# Fitting a minibinder to AW729_05040

A cysteine marks the binding site on AW729_05040, a protein from an unclassified Methanosphaera. It lies in a strand that pairs with the first strand of a 66-residue minibinder. All structures and binding outcomes here are predictions, with no experimental measurements behind them.

Target sequence: MKKDVLTADEGKLALKIVRENILSILNDETYNCEYVLPDVFNEKLGVFVTLNKNNSLRGCIGYPEPYEKLIDALLDVSLAAAFDDPRFNPLTKDEYPDIEVEISVLTKPQRIIVDNYEEYLSKIELGVDGLIIEKGYNRGLFLPQVATEQNWNIEEYLTNLCYKAGLPSDSWMDDDCVLYNFQAQIINE

Starting binder: RKRKKKRREFWMQAKFGGRVRQVLVVYDDEEPDEVLAAQEAFIAALRAGDDDAAEAAYLELQRLRQ

The predicted pose of the binder on its target:
């Protein structure tokens, strides 16, 4: 069960900002966002921007960690998806009418509180929960769709998350290991 | 297009080897040459649709970044 970070109107505004930002660069202009932004745009949230062209990937860049305000991250990753994704040439003005914009906004990670590690198996929902594991300087993150795309059960999800973080496979069972969950809201044009 | 001359990094979402992964891409003159070469090999493999090469370059990139 996914939590919505943005309301429908906020999502439409986010899409509009992404489009205007990209178009400004294509027109050799500086984008000045003049909207009165709802408070959620000042929250520190992870975000990905995906550009599709004719139902095919045209760029997909993001910041999974919530280190920047949503508005600042959106402005940065929208340009990176359009112009800096190394898999593609920079987006051209002729391509612009043919793109479709998708924004994936991530909820703030929340620590999964357990009395014992077995509780994780009932508190994690595959296909809904993205996960972060943290122990010392070791940190790993999977977006919500990863477990489902890999066809993992919850223990496999946790095992592979440990590997992603450079940790032994059973580290998620340790008392000094911290797990967080978060969810993704997908906003499409 | 002008790009910043300072360190720039972002996460690229890519599918290779049947898996969707987020891969850190770094543009920084101060990155070790080995890391930049592995990153370039990885990106080239993705452009070519060569899953085996992408997986090998990804694993090398992960090893170098530990």
């Amino acid at each position: 069960m996914k939590k919505d970070v943005l309301t429908a109107d906020e999502g439409k505004l986010a899409l509009k900002i992404v489009r205007e930002n990209i178009l400004s660069i294509l027109n050799d202009e500086t984008y000045n966002c003049e909207y009165v932004l709802p408070d959620v745009f000042n929250e520190k949230l992870g975000v990905f921007v995906t550009l599709n062209k004719n139902n095919s990937l045209r760029g997909c860049i993001g910041y999974p960690e919530p280190y920047e305000k949503l508005i600042d991250a959106l402005l940065d990753v929208s340009l990176a998806a359009a112009f800096d994704d190394p898999r593609f040439n920079p987006l051209t003005k002729d391509e612009y009418p043919d793109i479709e914009v998708e924004i994936s906004v991530l909820t703030k990670p929340q620590r999964i509180i357990v009395d014992n590690y077995e509780e994780y198996l009932s508190k994690i929902e595959l296909g809904v929960d993205g996960l972060i594991i943290e122990k010392g300087y070791n940190r790993g993150l999977f977006l919500p769709q990863v477990a489902t795309e890999q066809n993992w059960n919850i223990e496999e999800y946790l095992t592979n998350l440990c590997y992603k973080a450079g940790l032994p496979s059973d580290s998620w069972m340790d008392d000094d290991c911290v797990l967080y969950n978060f969810q993704a809201q997908i906003i499409n044009e | 297009r002008k790009r910043k001359k300072k360190r720039r990094e972002f996460w690229m979402q890519a599918k290779f080897g049947g898996r969707v992964r987020q891969v850190l891409v770094v543009y920084d003159d101060e990155e070790p040459d080995e890391v930049l070469a592995a990153q370039e090999a990885f990106i080239a493999a993705l452009r070519a649709g060569d899953d085996d090469a992408a997986e090998a370059a990804y694993l090398e990139l992960q090893r170098l970044r530990q």

Each candidate makes swaps in the template, the best binder so far, and is compared with it.

## The paired strand and its neighbour

Q: Is Q22G beneficial, detrimental or neutral?

A: Detrimental, by prediction. Gln22, on the binder's second strand, rests against target Phe48 and Leu143. Glycine has no side chain to cover this hydrophobic patch, which probably explains the loss.

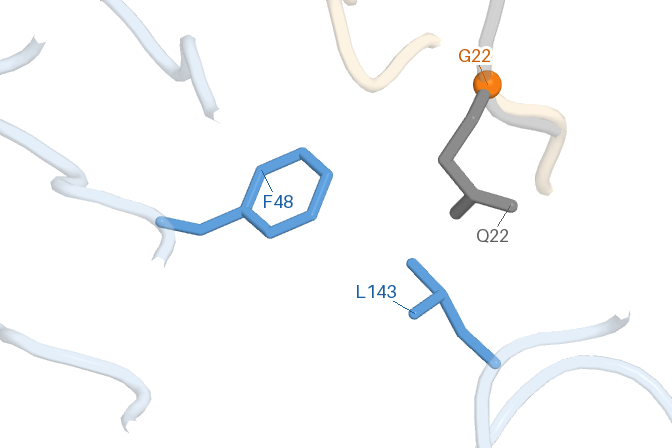
Q22G, with the old side chain in gray, the new residue in orange, and target Phe48 and Leu143 in blue. Here and below, any dashes link polar atoms that lie close in one sampled model; the text counts only contacts that most of the models share.

Q: Following R8Y and R47T, how does the candidate compare with the template?

A: It is predicted to bind far worse. Binder Arg8, on the first strand, forms salt bridges with target Asp76 and Asp84, while Arg47, on the first helix, hydrogen-bonds to target Pro86's backbone. Losing charge beside the aspartates may hurt, but the candidate cannot be placed reliably, and neither swap is isolated.

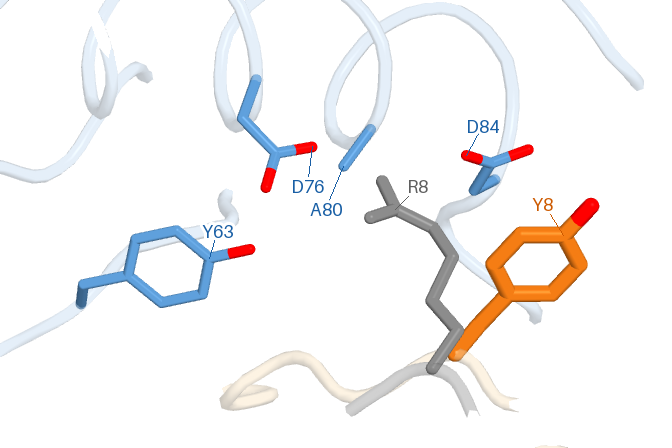
R8Y overlaid on the template's pose, near target Tyr63, Asp76, Ala80 and Asp84.

Q: How do E9L and F10W change binding?

A: They sharply erode predicted binding. First-strand position 9 only grazes target Tyr63 either way. Binder Phe10 nestles among target Ile61, Ala80, Asp84 and Pro86; tryptophan trades the last two for Tyr63 and a hydrogen bond to Asp76. Binder Arg8 also loses its bridge to target Asp84, suggesting that the larger ring may disturb this corner.

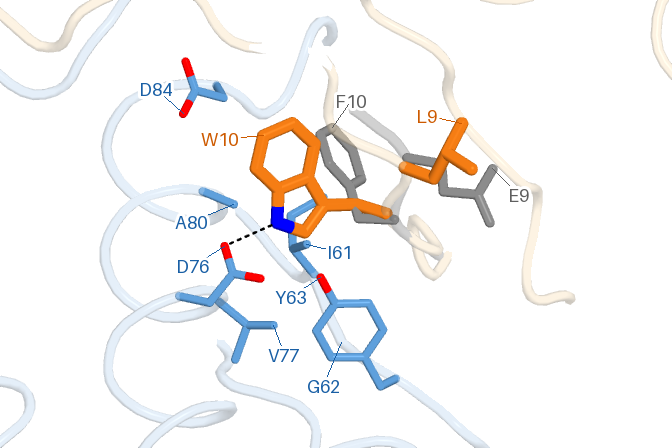
F10W and E9L near target Ile61, Tyr63, Asp76, Ala80 and Asp84.

Q: Does the candidate with W11M and M12Y gain or lose affinity?

A: It loses much of its predicted affinity. Binder Trp11 pairs its backbone with target Gly62 and covers Phe48 and Pro64, while binder Met12 fits among target Ile61, Pro86 and Arg87. A rigid ring may not fit where flexible methionine does, though no trustworthy pose emerges to check this.

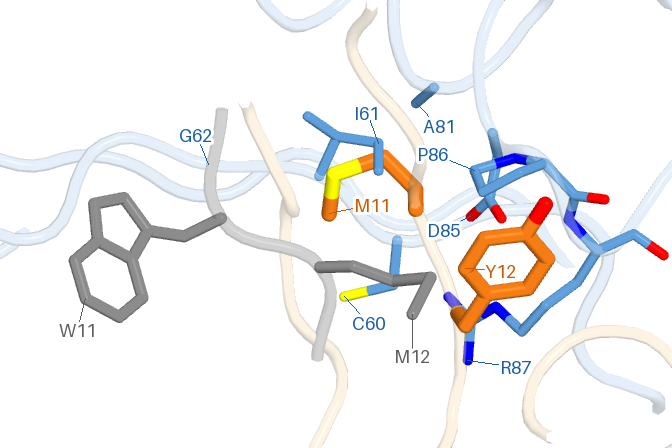
W11M and M12Y overlaid on the template's pose, near target Ile61, Gly62, Pro86 and Arg87.

## Along the binder's second strand

Q: Can I order R19L with Y27I without worrying about losing binding?

A: Going by the prediction, yes: binding should improve. Binder Leu19 gives up arginine's hydrogen bond to target Gln150 but still leans on it, so nonpolar contact may suffice. Binder Ile27 drops tyrosine's faint contacts with target Asp84 and Pro86, and binder Trp11 gains target Tyr63. Either swap could be responsible, and both enter the template.

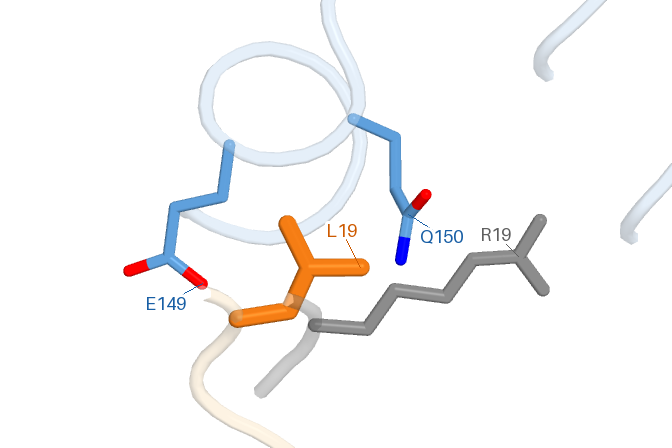
R19L beside target Glu149 and Gln150.

Q: How would V20L and V25I change engagement with the target?

A: They strengthen modelled engagement, and both are carried forward. Binder Val20 only brushes target Glu149, whereas the longer leucine lies against both it and Gln145. Binder position 25 loosens its contact with target Pro86. Leucine's reach is a plausible explanation, but the swaps are not tested separately.

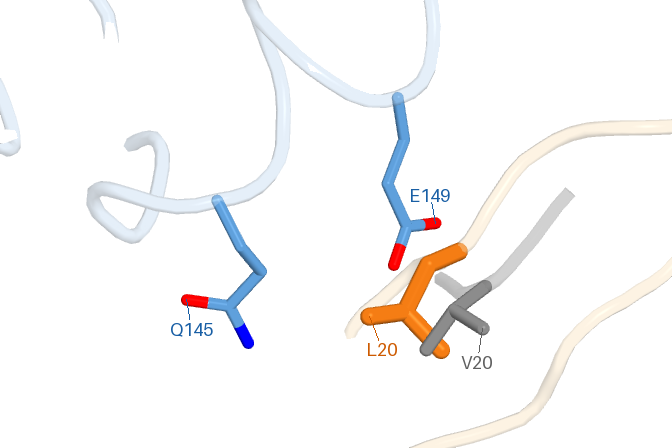
V20L beside target Gln145 and Glu149.

## Around target Arg87 and Glu149

Q: Which label suits Q13D: beneficial, detrimental or neutral?

A: Strongly detrimental, as computed. On the binder's first strand, Asp13 keeps glutamine's backbone pairing with target Cys60 and its hydrogen bond to Arg87, so the contacts do not explain the drop. Partly burying a negative charge may be costly.

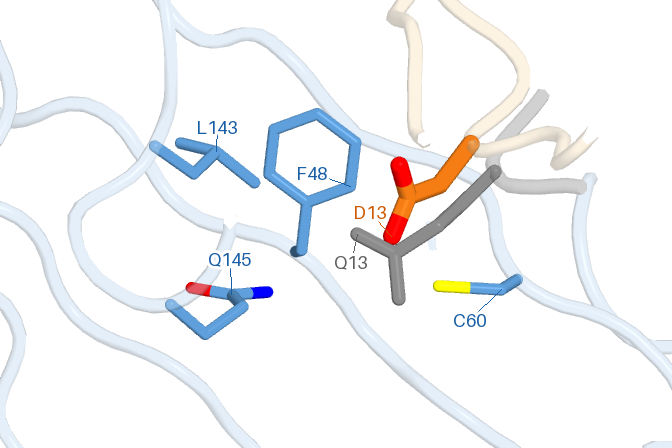
Q13D among target Phe48, Cys60, Leu143 and Gln145.

Q: After R47N, how does the binder compare with the template?

A: It is predicted to bind better and becomes the template. Asn47, on the binder's first helix, loses arginine's hydrogen bonds to the backbone of target Pro86 and Arg87 but still touches Arg87. Binder Trp11, Ile25 and Ile43 gain contact with target Tyr63, Pro86 and Arg87, respectively. Removing a positive charge beside Arg87 may relieve repulsion.

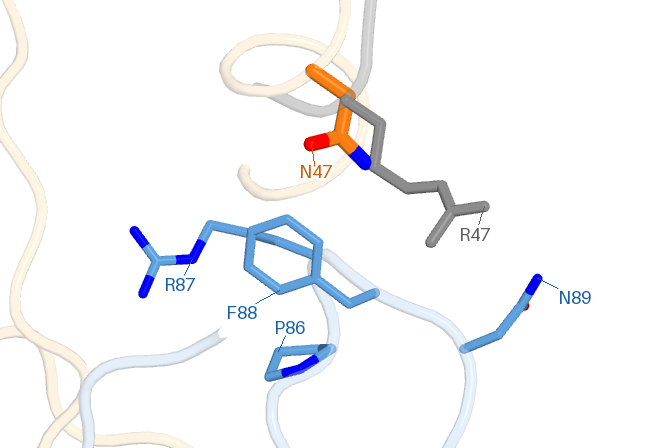
R47N beside target Pro86, Arg87, Phe88 and Asn89.

Q: What does K15E do to binding?

A: It severely erodes predicted binding. Lys15, on the binder's first strand, forms a salt bridge with target Glu149, whereas glutamate finds no lasting partner. The reversal likely turns attraction into repulsion.

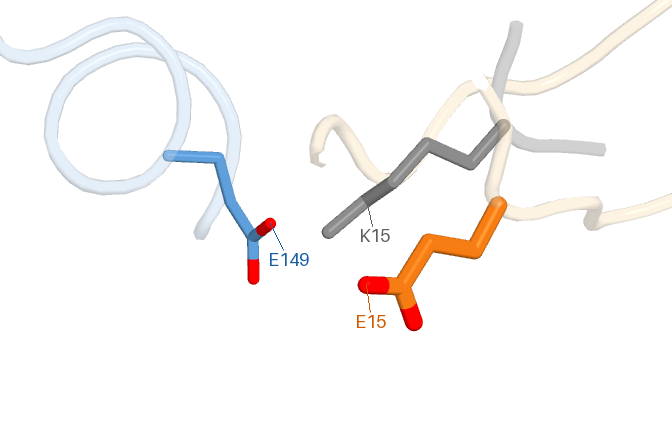
K15E near target Glu149.

Q: With A14G and L20K, is affinity gained or lost?

A: Predicted affinity falls steeply, and the binder's placement becomes uncertain. In the template, binder Ala14 skims target Arg87, and binder Leu20 sits against target Gln145 and Val146. Glycine could loosen the first strand, lysine could put charge against a nonpolar surface, or both.

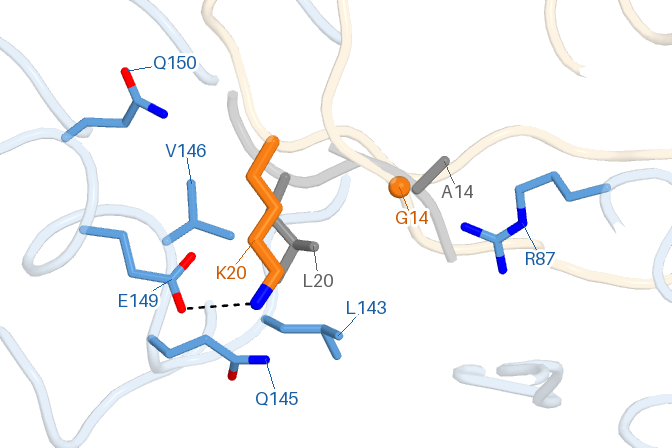
L20K and A14G overlaid on the template's pose, near target Arg87, Gln145, Val146 and Glu149.

## The patch around target Phe48

Q: Can I order Q22F with I27V and expect to keep binding?

A: No, binding is expected to drop greatly. Binder Phe22 keeps target Phe48 and Leu143 and adds Leu141. However, target Asp84 loses its contact with binder position 27, and its salt bridge shifts from binder Arg8 to Arg3. This rearrangement may outweigh the added hydrophobic contact.

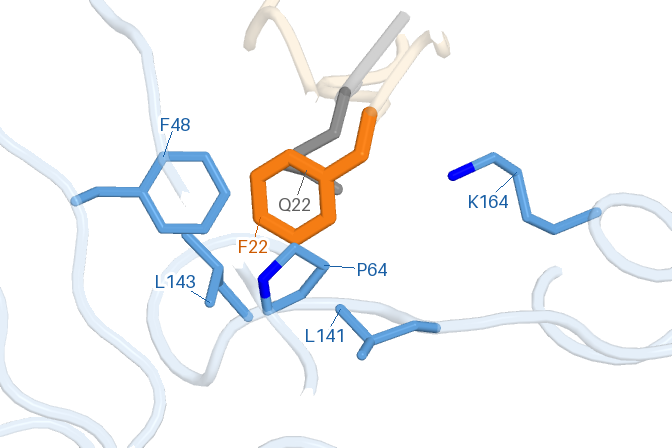
Q22F among target Phe48, Pro64, Leu141, Leu143 and Lys164.

Q: What would W11Y and L20P do to engagement?

A: They weaken it in the model. Binder Tyr11 retains target Gly62 and Pro64 but loses Tyr63, and binder Pro20 retains target Val146 but loses Gln145. Both side chains cover less surface, and proline, lacking a backbone amide hydrogen, may also strain the second strand.

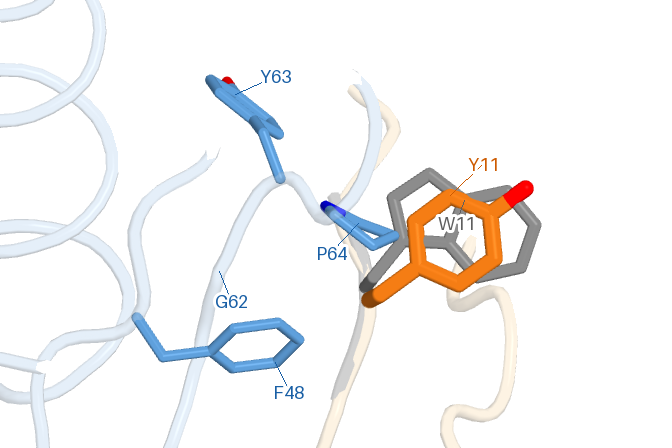
W11Y beside target Phe48, Gly62, Tyr63 and Pro64.

Q: On the current template, is Q22G beneficial, detrimental or neutral?

A: Severely detrimental, by prediction. Glycine again abandons target Phe48 and Leu143, and this time binder Trp11 also loses target Tyr63. Glutamine may both cover the patch and support the neighbouring strand.

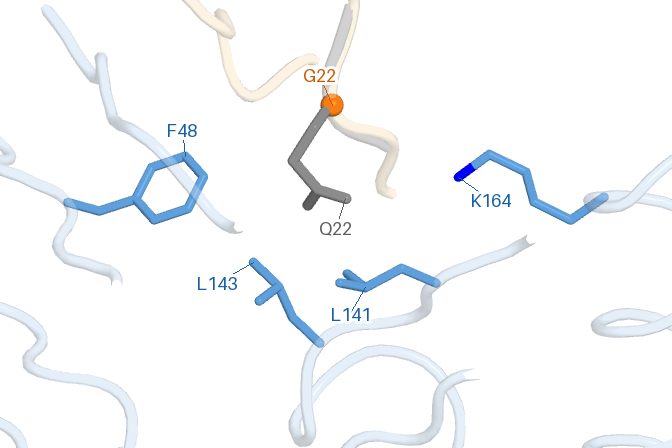
Q22G near target Phe48, Leu141, Leu143 and Lys164.

## The binder's helices and the strands beside them

Q: Following N47I, how does binding compare with the template's?

A: It is predicted to be comparable, and the template keeps Asn47. Either side chain touches target Arg87, though binder Ile25 now slips off target Pro86. That a polar and a nonpolar residue fare alike fits the idea that shedding arginine matters most here.

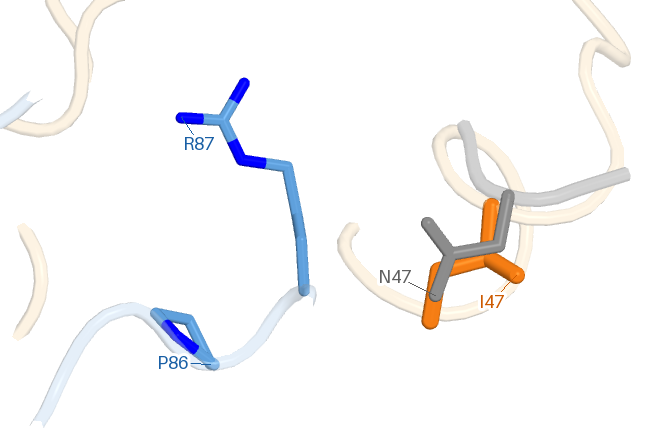
N47I beside target Pro86 and Arg87.

Q: How do F10L and Y58H affect binding?

A: They greatly erode computed binding. Binder Leu10 keeps target Ile61 and Ala80 but no longer reaches Asp84, and binder Trp11 loses target Tyr63. Position 58, on the binder's second helix, makes no persistent target contact either way. The lost ring at position 10 is the likelier cause, though histidine could affect the fold.

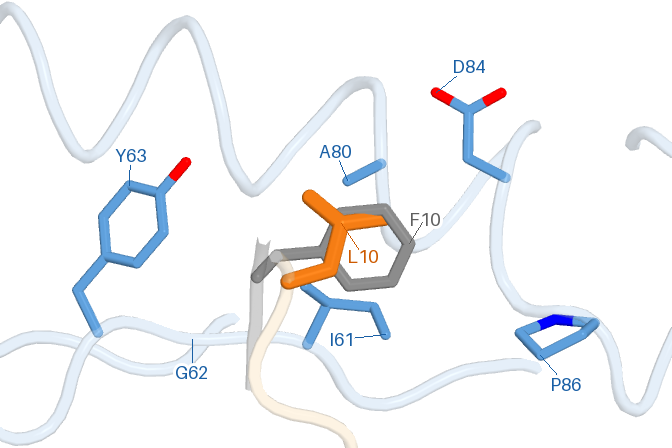
F10L among target Ile61, Tyr63, Ala80, Asp84 and Pro86.

Q: Does the candidate carrying M12V and Q22D gain or lose affinity?

A: It loses predicted affinity heavily, with no dependable pose to inspect. Binder Val12 may be too short to span target Ile61, Pro86 and Arg87 as methionine does, while binder Asp22 would bring charge to the target's hydrophobic Phe48 and Leu143.

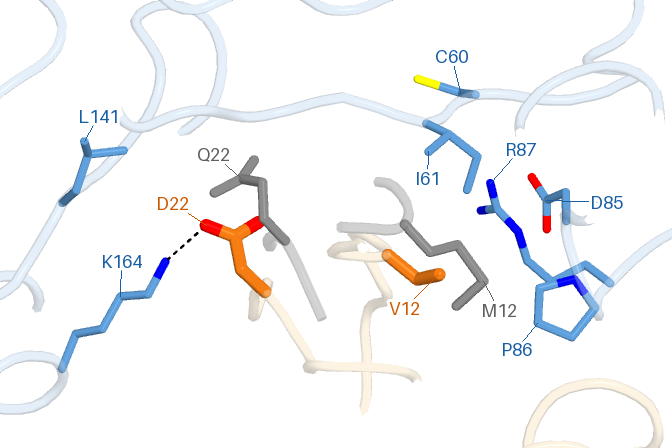
M12V and Q22D overlaid on the template's pose, near target Ile61, Pro86, Arg87 and Leu141.

Q: How would I43Y change the binder's engagement?

A: It weakens modelled engagement greatly. Ile43, on the binder's first helix, touches target Pro86 and Arg87, while tyrosine keeps only Pro86. Binder Phe10 gains target Tyr63, hinting that the bulky tyrosine shifts the fit.

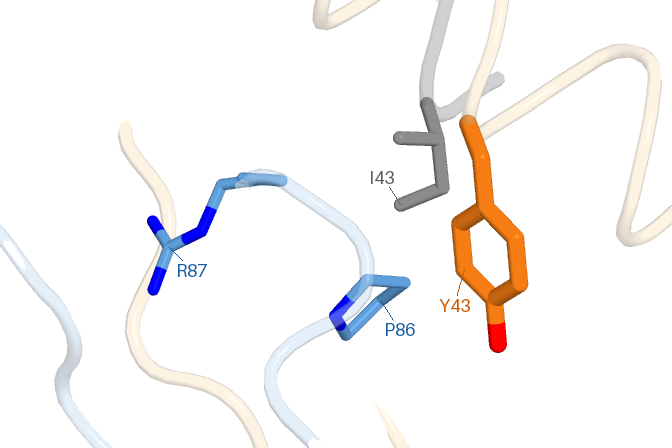
I43Y beside target Pro86 and Arg87.

## The whole interface

The best design carries R19L, V20L, V25I, Y27I and R47N. It is predicted to bind far better than the starting binder, with a confidently modelled interface.

Final binder: RKRKKKRREFWMQAKFGGLLRQVLIVIDDEEPDEVLAAQEAFIAALNAGDDDAAEAAYLELQRLRQ

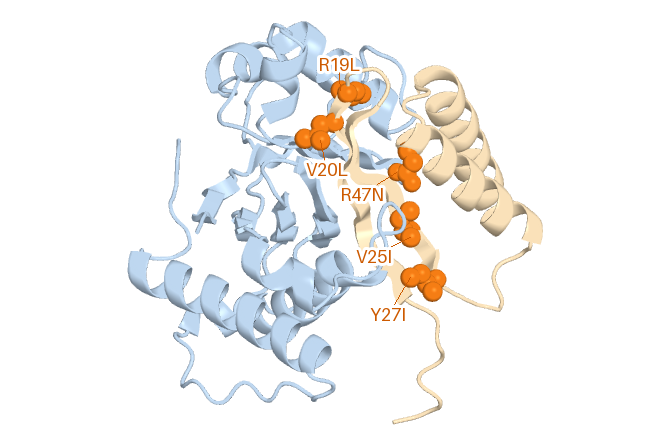
The final complex, with the target pale blue, the binder pale orange, and side chains that differ from the start as orange spheres.

The predictions favor a binder whose Trp11 and Gln13 pair backbones with target Gly62 and Cys60, with binder Phe10 and Met12 against target Ile61. Positive charges flank this core: binder Arg8 meets target Asp84, and binder Lys15 meets target Glu149.

On the binder's second strand, they favor Gln22 over target Phe48 and Leu143, plus aliphatic side chains at 19, 20, 25 and 27, although those are tested only in pairs. Facing target Pro86 and Arg87, they favor isoleucine at binder position 43 and uncharged asparagine or isoleucine at 47.

The clearest things to avoid in the binder are acids at 13 or 15, glycine at 22 and tyrosine at 43. Paired swaps also caution against removing Arg8, resizing positions 10 to 12, or putting lysine or proline at 20.